A tryptophan sits near the start of a helix, just beyond a loop rich in glycine and proline, in the DUF7730 domain-containing protein of Friedmanniomyces endolithicus. It belongs to the site addressed here by a 94-residue minibinder. All structures and outcomes below are computed, and none has been checked by experiment.

Target sequence: MAVDNDISFDDLPPEIRNEIYSLTLCSDTPAKIDAERRLTKGLPRRPRVHVRSRMDMIPHLNATLLRISHRVYAEAAPILYGANAFSFASESTLHTFLKMIGDSREHVRRVEIMYIGDSSVLRSALHLLKQAKQLESFECQPSMLRRLALKKNQVKALLPWLKTLQKGAQGVAGRKGALEIFTSAEPSSTAGGPGPGWDRHCAEHERLHAEVMALLRQGLGS

Starting binder: GVFDVDLVKIVKEGDVEALYEAYKEFAKENGLDPNTYAAIEQFADQMDIYQGVFTFEELDQITRDLIKAEDDGVKDPFKAFVKAIKKVKKKRKQ

Predicted structure:
Amino acid sequence: MAVDNDISFDDLPPEIRNEIYSLTLCSDTPAKIDAERRLTKGLPRRPRVHVRSRMDMIPHLNATLLRISHRVYAEAAPILYGANAFSFASESTLHTFLKMIGDSREHVRRVEIMYIGDSSVLRSALHLLKQAKQLESFECQPSMLRRLALKKNQVKALLPWLKTLQKGAQGVAGRKGALEIFTSAEPSSTAGGPGPGWDRHCAEHERLHAEVMALLRQGLGS
Amino acid sequence: GVFDVDLVKIVKEGDVEALYEAYKEFAKENGLDPNTYAAIEQFADQMDIYQGVFTFEELDQITRDLIKAEDDGVKDPFKAFVKAIKKVKKKRKQ
């Protein structure tokens, strides 16, 4: 016999369930996806989220809640994937993540990518990302701008996806064009202050950003 | 942190071991795989941000050399980086 004090999570009002999802599945900082080592040895059922830095007090995200039932997953997935920014080490990690989350791709809104190395894998990842109809940002690290300016095959790999975004610009909440979604992070100092040449570095970043955007506009036929 | 170390001096003196130790600590602190070109390129950029180690043209050349090494299948990004640094240092002396 079930104990008479068993209150099912499903018995809670939806407002309370959503509060629990928000408290347990959301982070103020990007969720860093580290699936690459697991994928070379075996595929986890769900992506893991890691605490990013010793200097941050970031709540550990616990995805165990998503296994309770199909209804809980359907309610929680939009919050988990739509309310967080997700940070990926590479296009390979992004591709694996998108494959793993399946239909939940539609909820993804904010993507950060640290590095783009493989143009073919990038194309595959971006093909899946087309399903994220509510995507608000795809942000690369400032260091990637130099690589994008210098290795044009990576710019070419972005174009089919950007063309899709351009066609549906009114459909992304009606608010953003393709080149407002693909962006670069601002340069930052992680040591508590800019070093020598910070102004030069920011000017270089602006130049590289303009160069990459010009290449993308050319490819989009603007 | 890793950027308390004088990277300008390390590069000037060609202290490859010290550079490697700084790089490994950078990768660890940032959750990066040190055996990737992603990690080494981010390190090169941060060296410039924090300490101004490279000129504008030197970063371009280092990046081109790293792209070529990656495309050629060179499996050790740190060795490719050291080679690229030596090349730009040679040009500094001309």

The binder's third helix meets the target's Tyr115, the loop around Thr190 and that tryptophan, Trp198. Its fourth helix lies along the target's Arg146, Arg147, Leu150 and Lys151. Each mutant is compared with the parent, the best design up to that point. Swaps are always in the binder, and residues numbered above 100 are always the target's.

The first mutant changes Leu59 to Asp, and predicted affinity falls. In the fourth helix, the leucine rests against Arg146, and the aspartate forms a salt bridge with it instead. The binder's Asp60 already pairs with that arginine, so another charge may not repay the lost nonpolar contact.

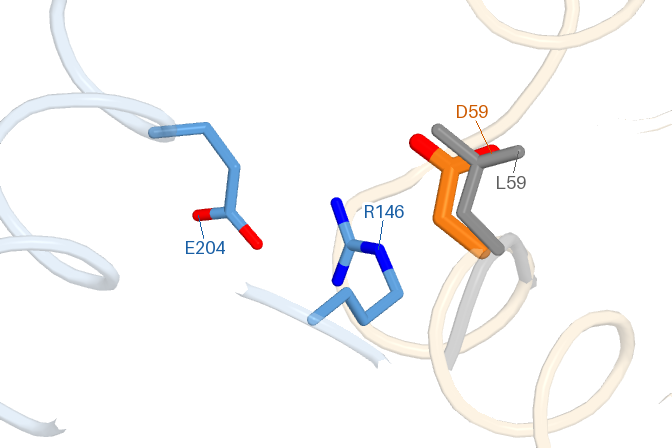
Leu59 to Asp beside the target's Arg146 and Glu204, with the old side chain gray, the new one orange and target residues blue. Each close-up shows one of several predicted models, with close polar atoms joined by dashes; a bond that most other predictions lack is treated as absent in the text.

Swapping Glu70 to Arg, further along that helix, is predicted to improve binding. The arginine keeps a hydrogen bond to Tyr115, lies against Tyr115 and Gly117, and bonds to the Gly117 backbone. These gains apparently outweigh trading a salt bridge with Arg147 for a nearby like charge. This mutant becomes the parent.

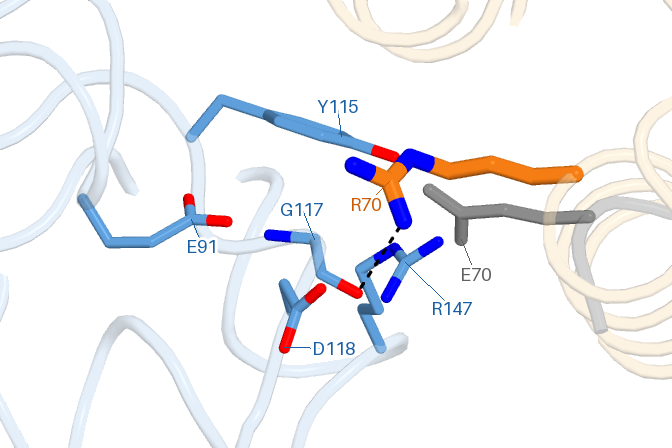
Glu70 to Arg, with the target's Tyr115, Gly117 and Arg147.

With Ile67 to Ala, predicted affinity falls sharply. The isoleucine sits against Arg147 and Lys151, whose long side chains offer nonpolar surface beneath their charged tips. Alanine is probably too small to cover it, although the mutant gives no reliable binding arrangement to inspect.

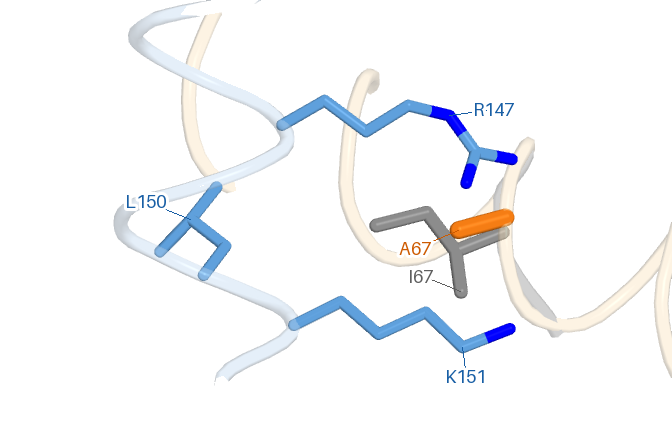
Ile67 to Ala, overlaid on the parent's pose near the target's Arg147, Leu150 and Lys151.

Pairing Phe26 to Gln with Asp48 to Asn leaves predicted affinity about the same. Phe26, in the second helix, only grazes Thr190, while Asp48, in the third, has a salt bridge to Arg200 and a hydrogen bond to His201. Neither replacement holds a steady target contact, and it is unclear why this costs so little. The parent stays.

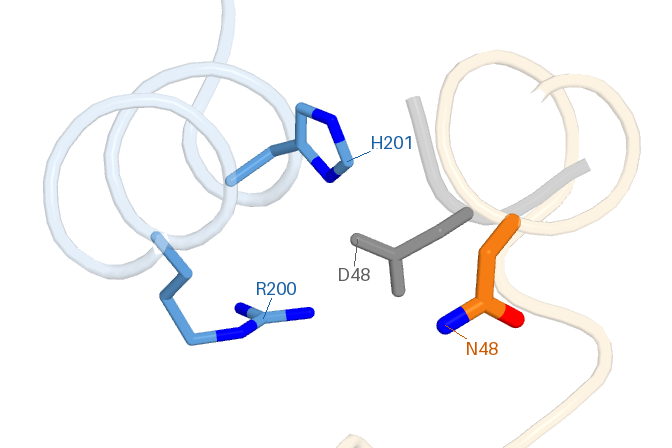
Asp48 to Asn, with the target's Arg200 and His201.

Changing Ala38 to Lys is predicted to impair binding severely. This third-helix alanine lies against Tyr115, and the mutant cannot be placed on the target with confidence. A long, charged side chain may simply not fit there.

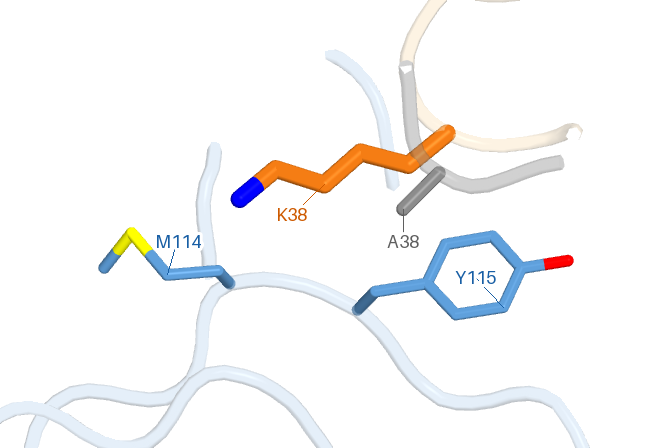
Ala38 to Lys beside the target's Met114 and Tyr115.

Gln46 to Arg, also in the third helix, makes little difference to predicted affinity. Glutamine hydrogen-bonds to Thr190 and to the backbone of Ser188 and Thr190, whereas arginine only brushes those residues. The contacts do not explain the tolerance, and Gln46 is retained.

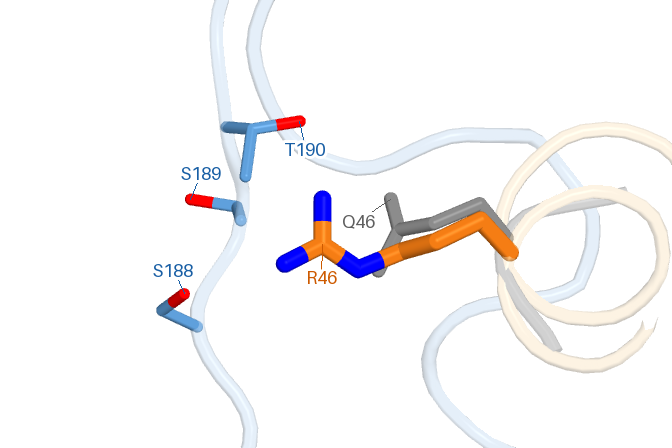
Gln46 to Arg, with the target's Ser188, Ser189 and Thr190.

Predicted affinity falls steeply when Ala38 to Met is combined with Leu59 to Glu. The original residues touch Tyr115 and Arg146, respectively, and the mutant has no dependable pose. Crowding at 38 and an acid at 59 both echo earlier losses, but their shares cannot be separated.

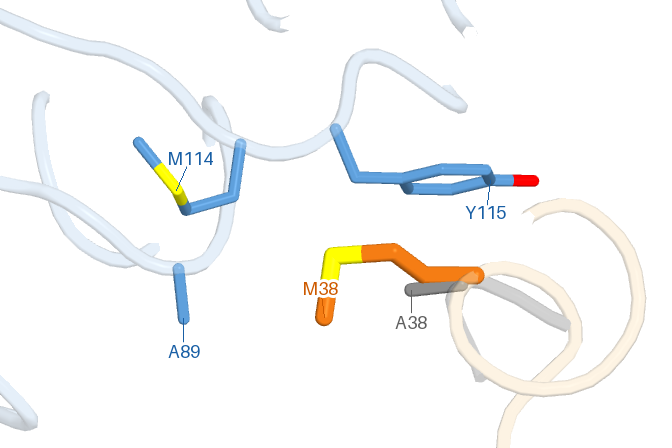
Ala38 to Met, overlaid on the parent's pose near the target's Ala89, Met114 and Tyr115.

Replacing Tyr50 with Lys in the third helix makes predicted affinity rise sharply. In the parent, the tyrosine engages only Ala191. Lysine hydrogen-bonds to Ser189 and to the backbone of Thr190, Ala191 and Gly193, suggesting that a flexible chain with an amino tip suits the loop's exposed carbonyls. The binder's Tyr37, Asp45 and Gln46 also gain contacts, while its Glu41 and Arg70 lose hydrogen bonds to Tyr115. Lys50 is carried forward.

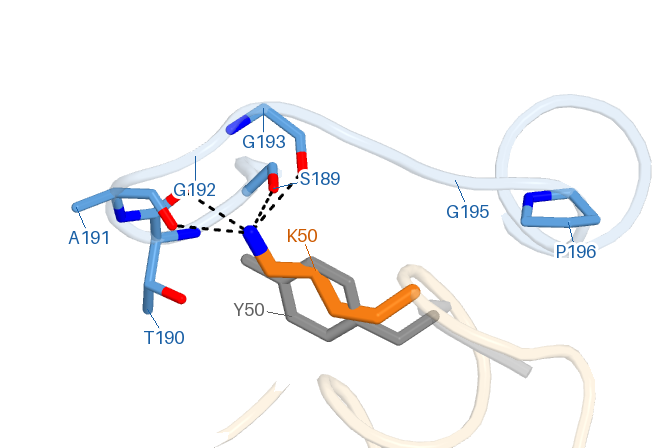
Tyr50 to Lys, with the target's loop from Ser189 to Pro196.

Next, Phe56 to Met is predicted to impair binding. Both side chains, early in the fourth helix, lie against Arg200 and Glu204, but the binder's Asp45 loses Ser143 and its Asp60 loses Leu150. Flexible methionine may brace this region less well than a ring does.

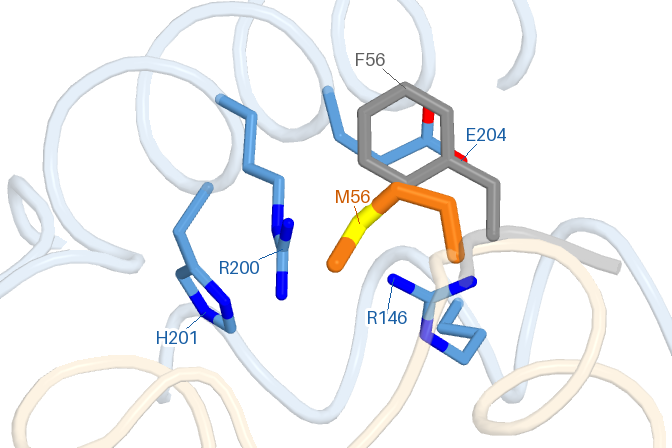
Phe56 to Met, with the target's Arg146, Arg200, His201 and Glu204.

When Asp48 to Glu accompanies Arg70 to Glu, predicted affinity falls. Glu70 regains the salt bridge with Arg147 but gives up the arginine's contacts with Tyr115 and Gly117. Glu48 loses Arg200 and scarcely reaches His201. This mutant alone cannot show which swap is responsible.

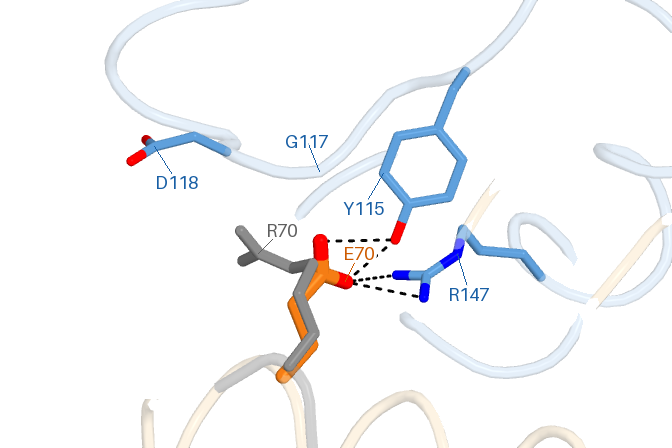
Arg70 to Glu, with the target's Tyr115, Gly117 and Arg147.

Asp48 to Glu on its own is also predicted to impair binding, so it could account for the previous loss. The charge is unchanged, yet the bonds to Arg200 and His201 disappear, and the binder's Tyr37, Asp45 and Gln46 shed contacts too. Since asparagine was tolerated in a double mutant without those bonds, the extra length seems the likelier problem.

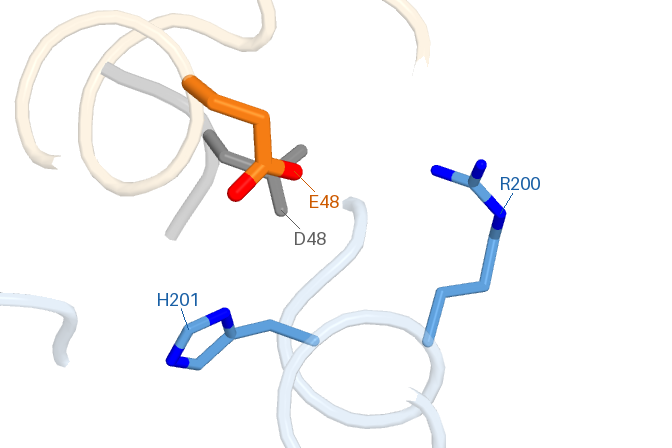
Asp48 to Glu beside the target's Arg200 and His201.

Together, Glu41 to Lys and Asp60 to Gln make predicted affinity fall a long way, leaving no trustworthy pose. In the parent, Glu41 in the third helix pairs with Arg147, and Asp60 in the fourth with Arg146. Removing both salt bridges while putting a positive charge near these arginines is a plausible cause, though neither swap is isolated.

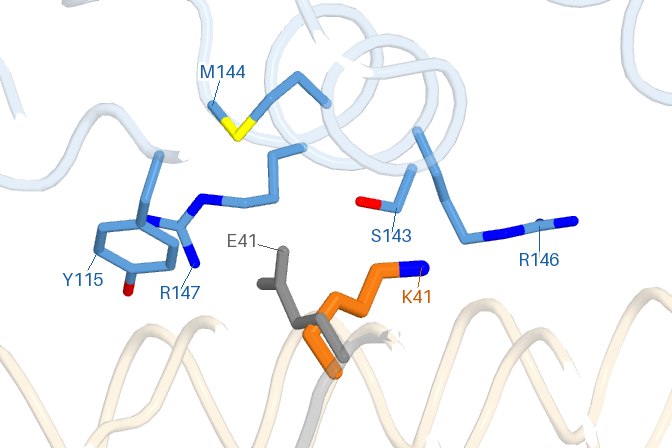
Glu41 to Lys, overlaid on the parent's pose near the target's Tyr115, Arg146 and Arg147.

The combination of Glu41 to Phe and Arg70 to Glu is predicted to improve binding. Phenylalanine keeps the contacts with Tyr115 and Arg147 but cannot form the salt bridge. Glu70 now supplies that bridge and hydrogen-bonds to Tyr115, letting go of Gly117, and the binder's Gln42 picks up Gln141. The two may divide the work, with a ring covering the surface and an acid meeting the charge. Both swaps enter the parent, with the credit belonging to the pair.

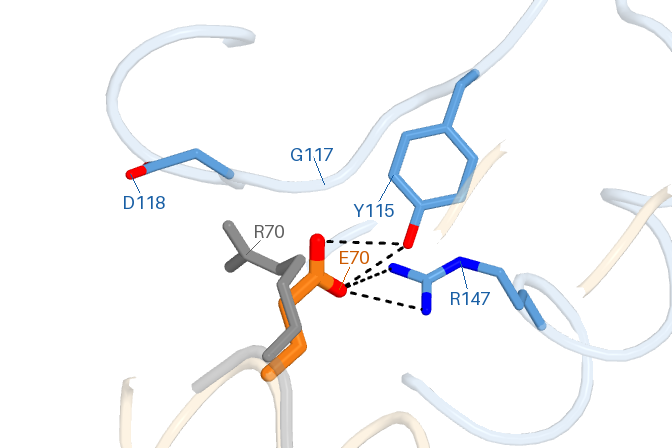
Arg70 to Glu, made alongside Glu41 to Phe, with the target's Tyr115, Gly117 and Arg147.

For Ile49 to Asn, predicted affinity falls. This third-helix isoleucine nestles among Ser189, Pro194, Trp198 and His201, while its backbone hydrogen-bonds to that of Gly195, Gly197 and Trp198. Asparagine retains only side-chain contact with Trp198 and His201, and is probably a poor match for this partly nonpolar pocket.

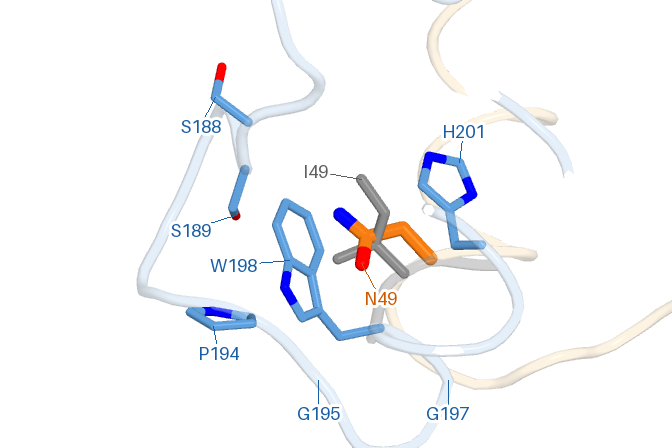
Ile49 to Asn, with the target's Ser189, Pro194, Trp198 and His201.

Predicted affinity holds roughly steady with Phe56 to Pro. Proline still touches Arg200 and Glu204, and backbone hydrogen bonds appear from it to Arg146 and from the binder's Gly52 to Arg200. Proline often fits well at the start of a helix, and its tolerance suggests that rigidity matters more here than aromatic character. The parent keeps Phe56.

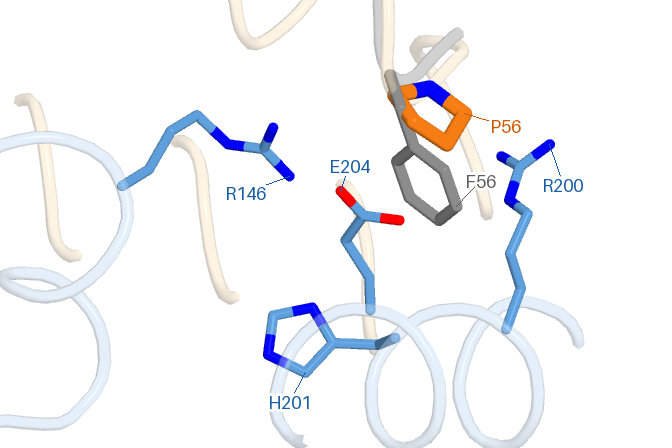
Phe56 to Pro, with the target's Arg146, Arg200, His201 and Glu204.

A mutant with both Ile49 to Met and Phe56 to Met is predicted to impair binding. Met49 keeps much of the pocket and reaches Ser188, but loses Pro194 and the backbone bond to Gly195. Met56 has the same partners as phenylalanine. Because that swap already hurt on an earlier parent, Met49 cannot be assigned the blame.

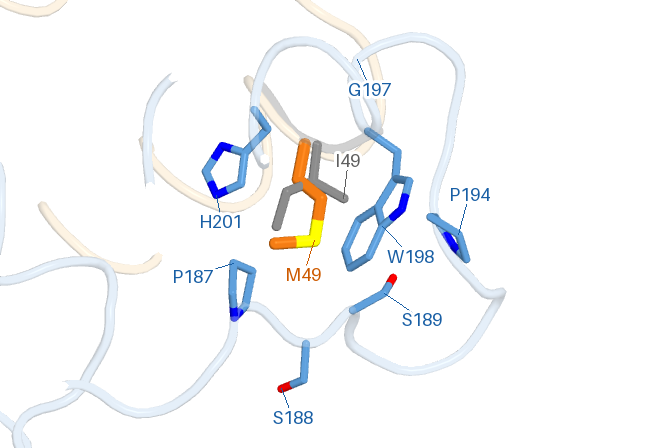
Ile49 to Met, with the target's Ser188, Pro194, Trp198 and His201.

With Asp45 to Val, predicted affinity falls markedly. The third-helix aspartate touches Ser143 and His201, and valine keeps only Ser143. Contacts also vanish between the binder's Gln42 and Gln141, its Ile49 backbone and Trp198, and its Asp60 and Leu150. A branched, nonpolar residue in this polar spot may unsettle the wider interface.

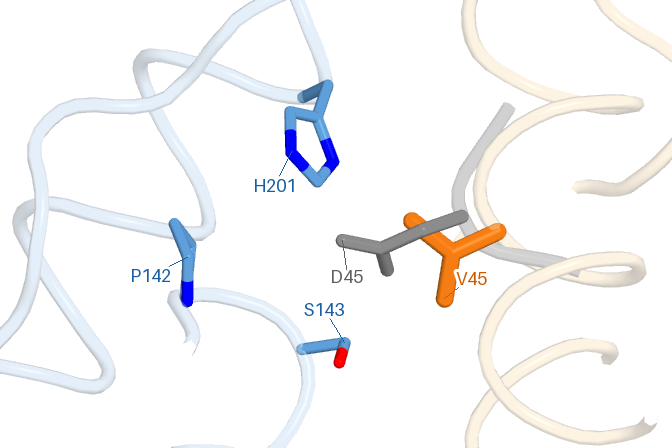
Asp45 to Val, with the target's Pro142, Ser143 and His201.

The best design overall carries Glu41 to Phe and Tyr50 to Lys, with position 70 back at its original glutamate. Its modelled interface is confident, and its predicted affinity is far above that of the starting binder.

Final binder: GVFDVDLVKIVKEGDVEALYEAYKEFAKENGLDPNTYAAIFQFADQMDIKQGVFTFEELDQITRDLIKAEDDGVKDPFKAFVKAIKKVKKKRKQ

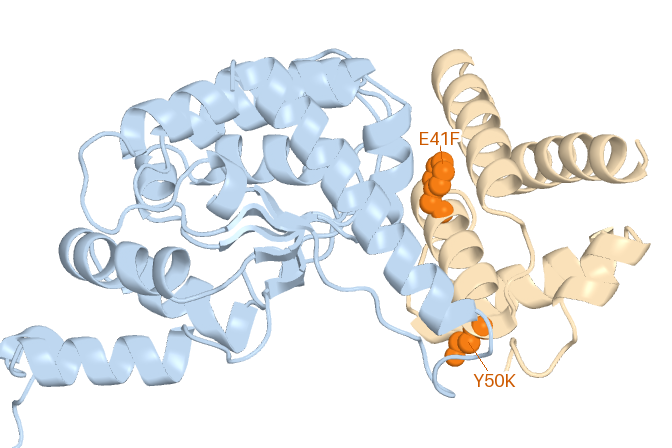
The whole final complex, with the target pale blue, the binder pale orange and side chains that differ from the start as orange spheres.

Against this target, the predictions favor a binder whose third helix grips the loop leading into Trp198. That calls for lysine at 50 to bond with the loop backbone, isoleucine at 49 to fill the pocket, and short aspartates at 45 and 48 near His201. Beside Tyr115, they favor a small alanine at 38 and phenylalanine at 41 paired with glutamate at 70, although arginine at 70 was preferred while 41 was glutamate.

Along the target's basic helix, the favored design has nonpolar leucine at 59 and isoleucine at 67. Its acids at 60, 70 and 71 meet Arg146, Arg147 and Lys151, though 60 was never changed alone and 71 not at all. Position 56 accepts rigid phenylalanine or proline, and 46 tolerates arginine.

The predictions argue against a long side chain at 38, valine at 45, glutamate at 48, asparagine at 49, methionine at 56, an acid at 59, alanine at 67, and lysine at 41 combined with glutamine at 60. Although the site is rich in positive charge, a new salt bridge does not guarantee higher predicted affinity, and shape appears to matter as much as charge.